Sequence edits in a nanobody designed against a Clp protease subunit

The target is the ATP-dependent Clp protease proteolytic subunit.

Target sequence: MHRKRREHADAASQYHFEGETMKWTSMISPLIKEVELRKNPVIIRVNKFDEKSAKEFQDQVSLAHNTGQKIIPVVIDSYGGQVYSLMSMISAISHAELPVATIIEGKAMSCGAILFSFGEQGLRFMDPDATVMIHDVSSMEYGKVEEIKASADETERLNQKVYTMMARNCGKKDDYFLKLVHKKGHADWFLDASVAKRHGLANQLRVPKFNISVDVSIDFE

Starting nanobody, numbered sequentially along the chain: QWQLVESGGGLVQAGGSLRLSCTASGFTISKYSMGWYRQTAGNEREWVAWIYYETVTSYADSVKGRFTISRDNAKNTVYLQMNSLKPEDTAVYYCAATYKDPRLLSPITYWGQGTPVTVSS

Here is the predicted structure of the unmutated complex.
């Protein structure tokens, strides 16, 4: 309808209408800031797993709880990365009060596949043309014999941990994915969308449209 | 003692309807995401429908438009209304609830005992 009229020539503002309201000065700045915050839903995008991306992920999960959104979408397009950075992201999800939806657009490989499995039941979406890849946790070590043994023990511990978590997230017995990786000779296992769904990893073979609406009310107490 | 008890299963003809109930005891369902899986003999459990906290819901493609999940927090019960039933819907239906323990990275899933549903042609 009508734009808005400026109530103060110097107010940068701001902002207005008919419908209802807006109006009008730096005195309404806190309300405008609250409306702007609530209108900016958080959609988290994960392309890599390193210290910076893990911190950003943590911060975005926290911010998502302040926007009025009812779901946290996590869009994954990644070859993977550092397992400990993945663990940081998982920790953020485990403390989230809002349900997390995970969406693959392109690929979710290695850490990306594990993170994908942390979407809520029924909220793991996969583009029909996307690819999941699952493989053993790997490392390359050199040094004294005992240092190599310790690194191998930790690599084995992490491998057991992440695939046990993936199995549980998919409603499977703890060793479900470990057995399947073993049957593949511990090689990279590439899953298209239909295979990922058959194993319970993907729930829906589509990229969802996110329509987020926010209602604002003011209580003077 | 935490329990999930399903009821409402049975025999129904194709095109018919059933309403499954899952009543929780020992915990309050409003703090959990809950839903239904189903299982046929020799196969893994298949996700069917899920309800997340207040009103967010999600359905498997095979049941969209036919099944509706709902929750009654006052009765501590989750429902699955199953309409336009097909022989392919024949399975044991399990209620499940997911609990996030802040000391664990993976959520814990609690399962009911199951209620059989048979859809005859």

All structures and binding outcomes below are computational estimates, and none has been measured.

Trial 1, Tyr59Val + Leu104His + Leu105Tyr, ranks about level with the starting design and is not kept. In the binder's CDR3, Leu105 lies against target helix residues Ile90, Ser91 and Met165, and tyrosine keeps these contacts while reaching Met87. His104 has no stable partner, and position 59 in CDR2 only grazes target Gln204 with either side chain. Elsewhere, binder Ser33 gains a hydrogen bond and Ser58 loses one, so gains and losses may cancel.

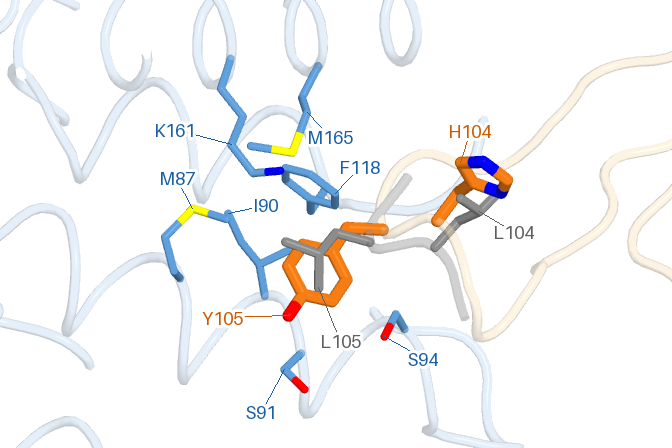
Leu105Tyr and Leu104His, with old side chains in gray, new ones in orange and target residues, including Met87, Ile90, Ser91 and Met165, in blue. Each close-up shows one of several predicted models, with close polar atoms joined by dashes; some don't hold up in repeat predictions, and the text doesn't count them.

In trial 2, Ile108Lys has a negative predicted effect. Neither side chain at this CDR3 position makes lasting contact with the target, and the only new contact is between binder Pro102 and target His95. The contacts do not explain the decline.

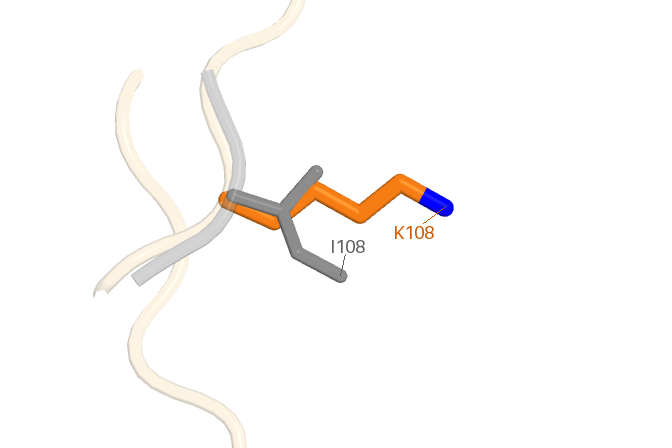
Ile108Lys, with no target residue near enough to be drawn.

Trial 3, Ser58Ala, leaves the ranking essentially unchanged, and serine stays. This CDR2 serine hydrogen-bonds to the target's Gly122 backbone and to Gln204, whereas alanine lacks the hydroxyl and only brushes Leu123. These bonds appear to add little net benefit, perhaps because water can satisfy the same groups.

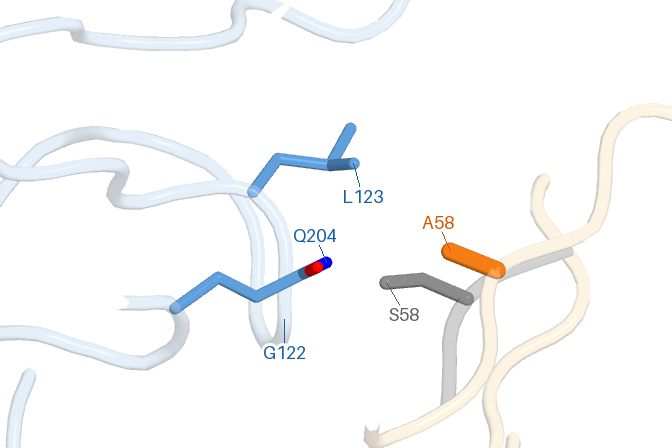
Ser58Ala beside target Gly122, Leu123 and Gln204.

With Tyr52Trp, trial 4 comes out far behind in the prediction. Tyr52 in CDR2 rests against the target loop residues Pro99, Glu120 and Leu123 and hydrogen-bonds to the backbone of Gln121. The variant cannot be placed reliably on the target, so its contacts are unknown. The larger indole may be a poor fit for a site that accommodates both the ring and the hydroxyl of tyrosine.

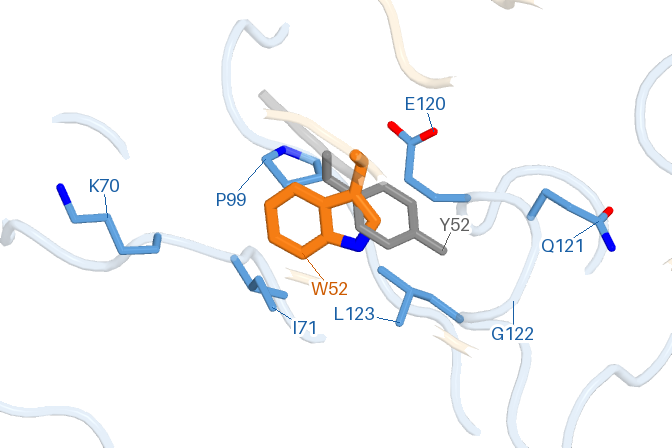
Tyr52Trp with target residues including Pro99, Glu120, Gln121 and Leu123.

Trial 5, Tyr59Leu, is neutral in the prediction and is not carried forward. Leucine, like tyrosine, makes only glancing contact with target Gln204, which suggests that the interface does not need an aromatic ring here.

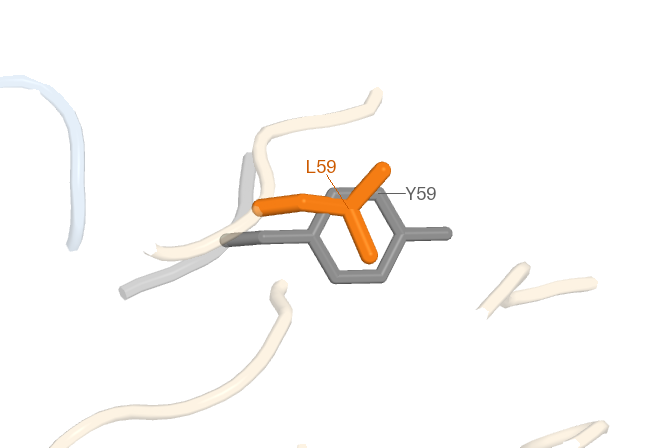
Tyr59Leu, with no target residue within drawing range.

Trial 6 combines Ser58Ala + Lys100Arg + Ile108Val and ranks worse than the starting design. Lys100 in CDR3 hydrogen-bonds to the target backbone at Ile93 and Ala96 and forms a salt bridge with Glu120. Arginine keeps only the salt bridge. Ala58 trades its hydrogen bonds for contact with target Gly122 and Leu123, and Val108 has no steady partner. Since Ser58Ala alone is neutral, one plausible cause is that the compact amine of lysine suits the backbone carbonyls better than a flat guanidinium group, but that edit is not isolated.

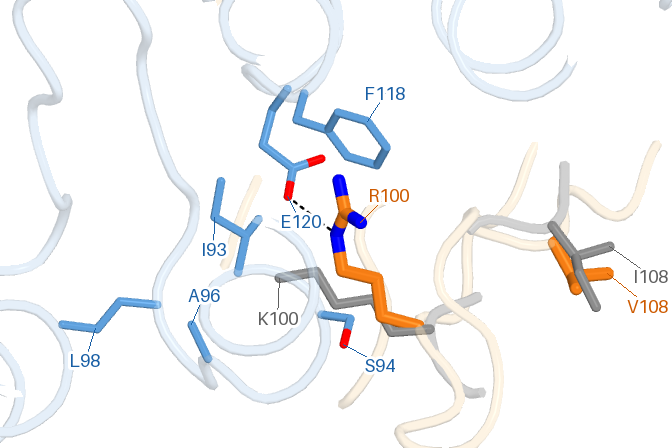
Lys100Arg and Ile108Val with target residues including Ile93, Ala96 and Glu120.

In trial 7, Trp50Ser is predicted to bind better, and the variant becomes the best design so far. The CDR2 tryptophan leans on target Gln121, which serine scarcely reaches. In the binder framework, Tyr37 also loses its hydrogen bond to Gln121, and Trp47 loses contact with target Asn203. These losses do not account for the gain, although removing a bulky ring may let the target loop settle more comfortably.

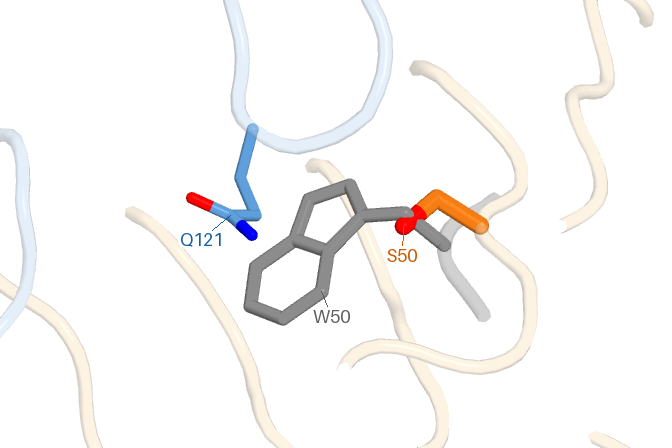
Trp50Ser next to target Gln121.

Trial 8 repeats Tyr52Trp, now with Ser50 in place, and ranks far worse than the best design so far. Tryptophan still meets target Pro99, Glu120 and Leu123 but makes no hydrogen bond to the Gln121 backbone. A new bond from binder Tyr53 to the backbone of target Glu97 does not make up the difference. The likely inference is that an aromatic surface alone cannot replace tyrosine and its hydrogen bond.

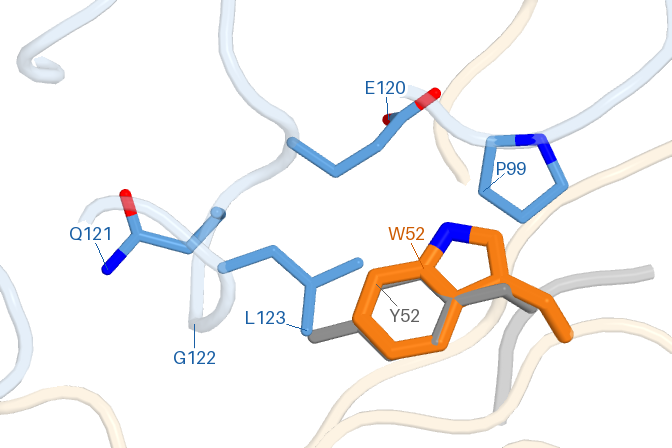
Tyr52Trp among target Pro99, Glu120, Gln121, Gly122 and Leu123.

Val56Glu, in trial 9, makes the nanobody less likely to bind, by the model. In the best design so far, this CDR2 valine touches target Lys70, Ile71 and Pro99. Glutamate loses Pro99 and forms no salt bridge with Lys70. It probably pays a cost for bringing a charge against a largely nonpolar patch.

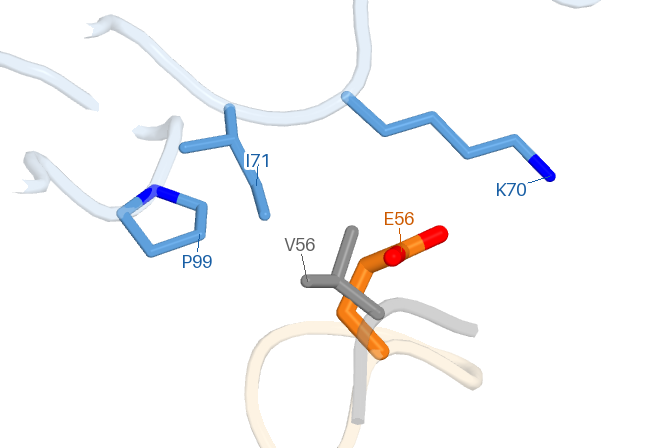
Val56Glu with target Lys70, Ile71 and Pro99.

Trial 10, Leu104Thr, comes out ahead in the prediction and is carried forward with Ser50. The CDR3 leucine only skims target Ser94, and threonine makes no stable target contact, but binder Lys100 now settles against Ser94. The benefit may be indirect, with a smaller, more polar residue adjusting the loop or reducing exposed hydrophobic surface.

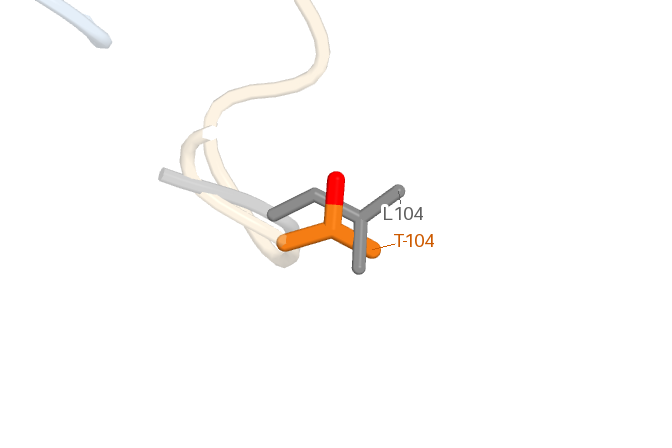
Leu104Thr, with no target residue close enough to appear.

For trial 11, Tyr52Leu, the predicted effect is strongly negative. Leucine stays against target Glu120 and Leu123 but loses both Pro99 and the hydrogen bond to the Gln121 backbone. The salt bridge from binder Glu44 to target Lys172 also disappears, as does the bond from binder Ser58 to target Gln204. A shorter side chain without a polar tip seems to alter how the wider interface sits.

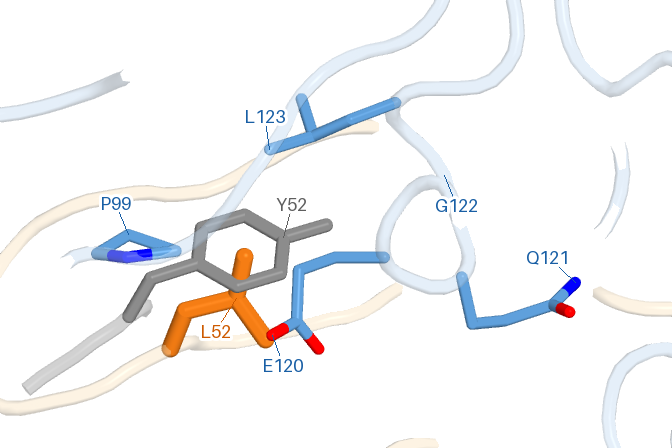
Tyr52Leu with target Pro99 and the loop from Glu120 to Leu123.

Trial 12, Tyr52Lys, is predicted to bind far worse. Lysine touches target Pro99 and forms a salt bridge with Glu120, but it gives up Leu123 and the Gln121 backbone bond. The salt bridge between binder Glu44 and target Lys172 is again lost. A complementary charge is apparently no substitute for the shape and hydrogen bonding of tyrosine.

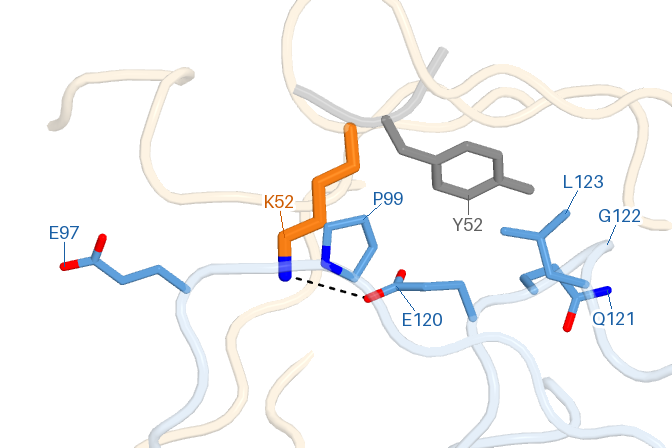
Tyr52Lys with target residues including Glu97, Pro99, Glu120 and Gln121.

In trial 13, Ser50Asn + Ser58Asp + Leu105Met falls far behind the best design so far in the prediction. Before the edits, Ser50 grazes target Gln121, Ser58 hydrogen-bonds to target Gly122 and Gln204, and Leu105 lies against target Ile90, Ser94 and Met165. The model finds no dependable placement for the variant, so no single edit can be blamed. Aspartate might be unfavorable near a backbone carbonyl, but that remains conjecture.

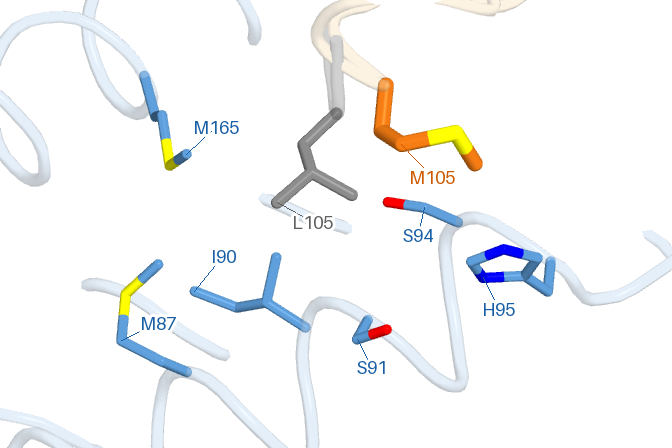
Leu105Met, with the variant laid onto the earlier design's pose, near target residues including Ile90, Ser94 and Met165.

Trial 14, Thr55Asp + Thr98Arg + Pro107Tyr, ranks better, and all three edits are kept. In CDR3, Pro107 only brushes target Arg168 and Asn169. Tyrosine fits against Glu120 and Asn169, hydrogen-bonds to Glu120, and bonds to Asn169 through its own backbone. Where Thr98 has no steady partner, Arg98 reaches target Gln121 and hydrogen-bonds to the Asn169 backbone, although it approaches the like charge of Arg124. Asp55 in CDR2 loses threonine's faint contact with target Lys70.

Elsewhere, binder Ser33 gains a hydrogen bond to target Glu120, binder Lys64 loses one to target Gln204, and Ser106 replaces Leu105 against target Met165. The new polar network around Glu120 and Asn169 plausibly explains the gain, but the share of each edit is unknown.

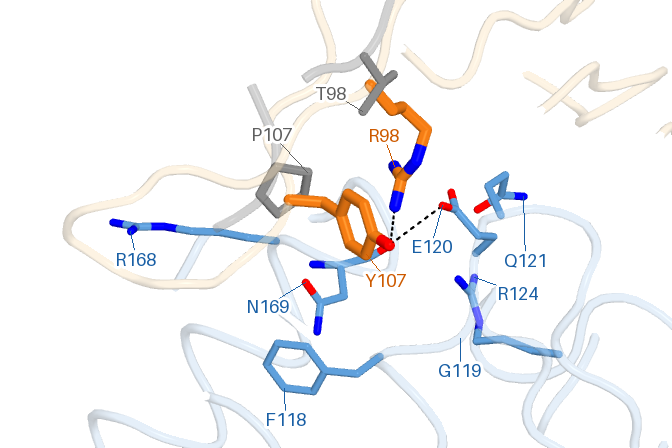
Pro107Tyr and Thr98Arg with target residues including Glu120, Gln121, Arg124 and Asn169.

Trial 15, Ser33Gly + Val56Leu + Ser106Arg, is much less likely to bind, by the model, and is not kept. Glycine in CDR1 removes the hydrogen bond to target Glu120, and Leu56 touches target Ile71 instead of Lys70. Arg106 loses target Met165 and puts a positive charge against Arg168, while binder Arg98 and Tyr107 both lose their hydrogen bonds to target Asn169. Charge repulsion may displace CDR3, though its effect cannot be separated from those of the other edits.

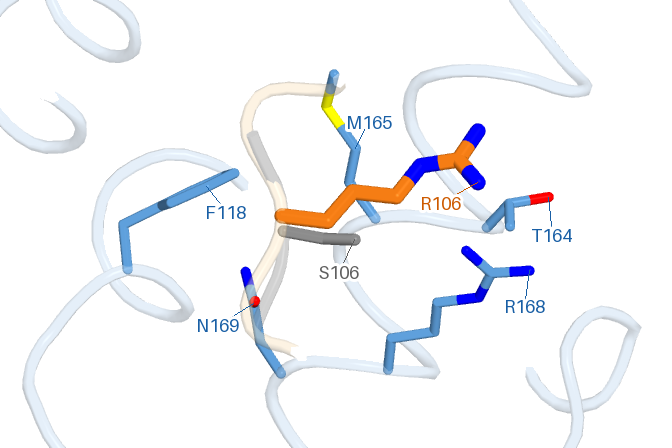
Ser106Arg with target residues including Met165, Arg168 and Asn169.

The best design overall is that of trial 14, which carries Trp50Ser + Thr55Asp + Thr98Arg + Leu104Thr + Pro107Tyr. It is predicted to bind far better than the starting nanobody, and its interface is modelled with confidence.

Final sequence: QWQLVESGGGLVQAGGSLRLSCTASGFTISKYSMGWYRQTAGNEREWVASIYYEDVTSYADSVKGRFTISRDNAKNTVYLQMNSLKPEDTAVYYCAARYKDPRTLSYITYWGQGTPVTVSS

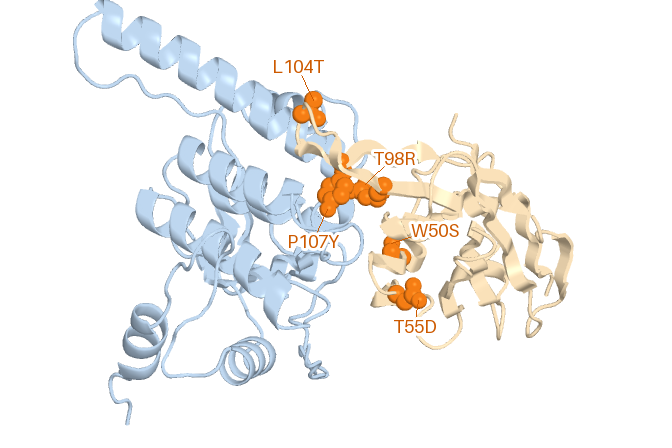
The whole final complex, with the target in pale blue, the binder in pale orange and the side chains that differ from the start as orange spheres.

Taken together, the predictions favor a binder that grips the target loop from Glu120 to Leu123 while CDR3 engages the neighboring helices. The clearest preference is for tyrosine at binder position 52, with its ring against target Pro99, Glu120 and Leu123 and a hydrogen bond to the Gln121 backbone. On the weaker evidence of combined edits, they favor Lys100 for bonding to the target backbone at Ile93 and Ala96, and the hydrogen-bonding set of Ser33, Arg98 and Tyr107 around target Glu120 and Asn169. Small polar residues are preferred at binder positions 50 and 104, while Val56 and Leu105 supply nonpolar contact. Position 59 is tolerant, and position 58 accepts alanine.

The predictions weigh heavily against tryptophan, leucine or lysine at binder position 52, and also against glutamate at 56 and lysine at 108. Arginine at 100 or 106, aspartate at 58 and glycine at 33 call for caution, although each ranks worse only in combination with other edits.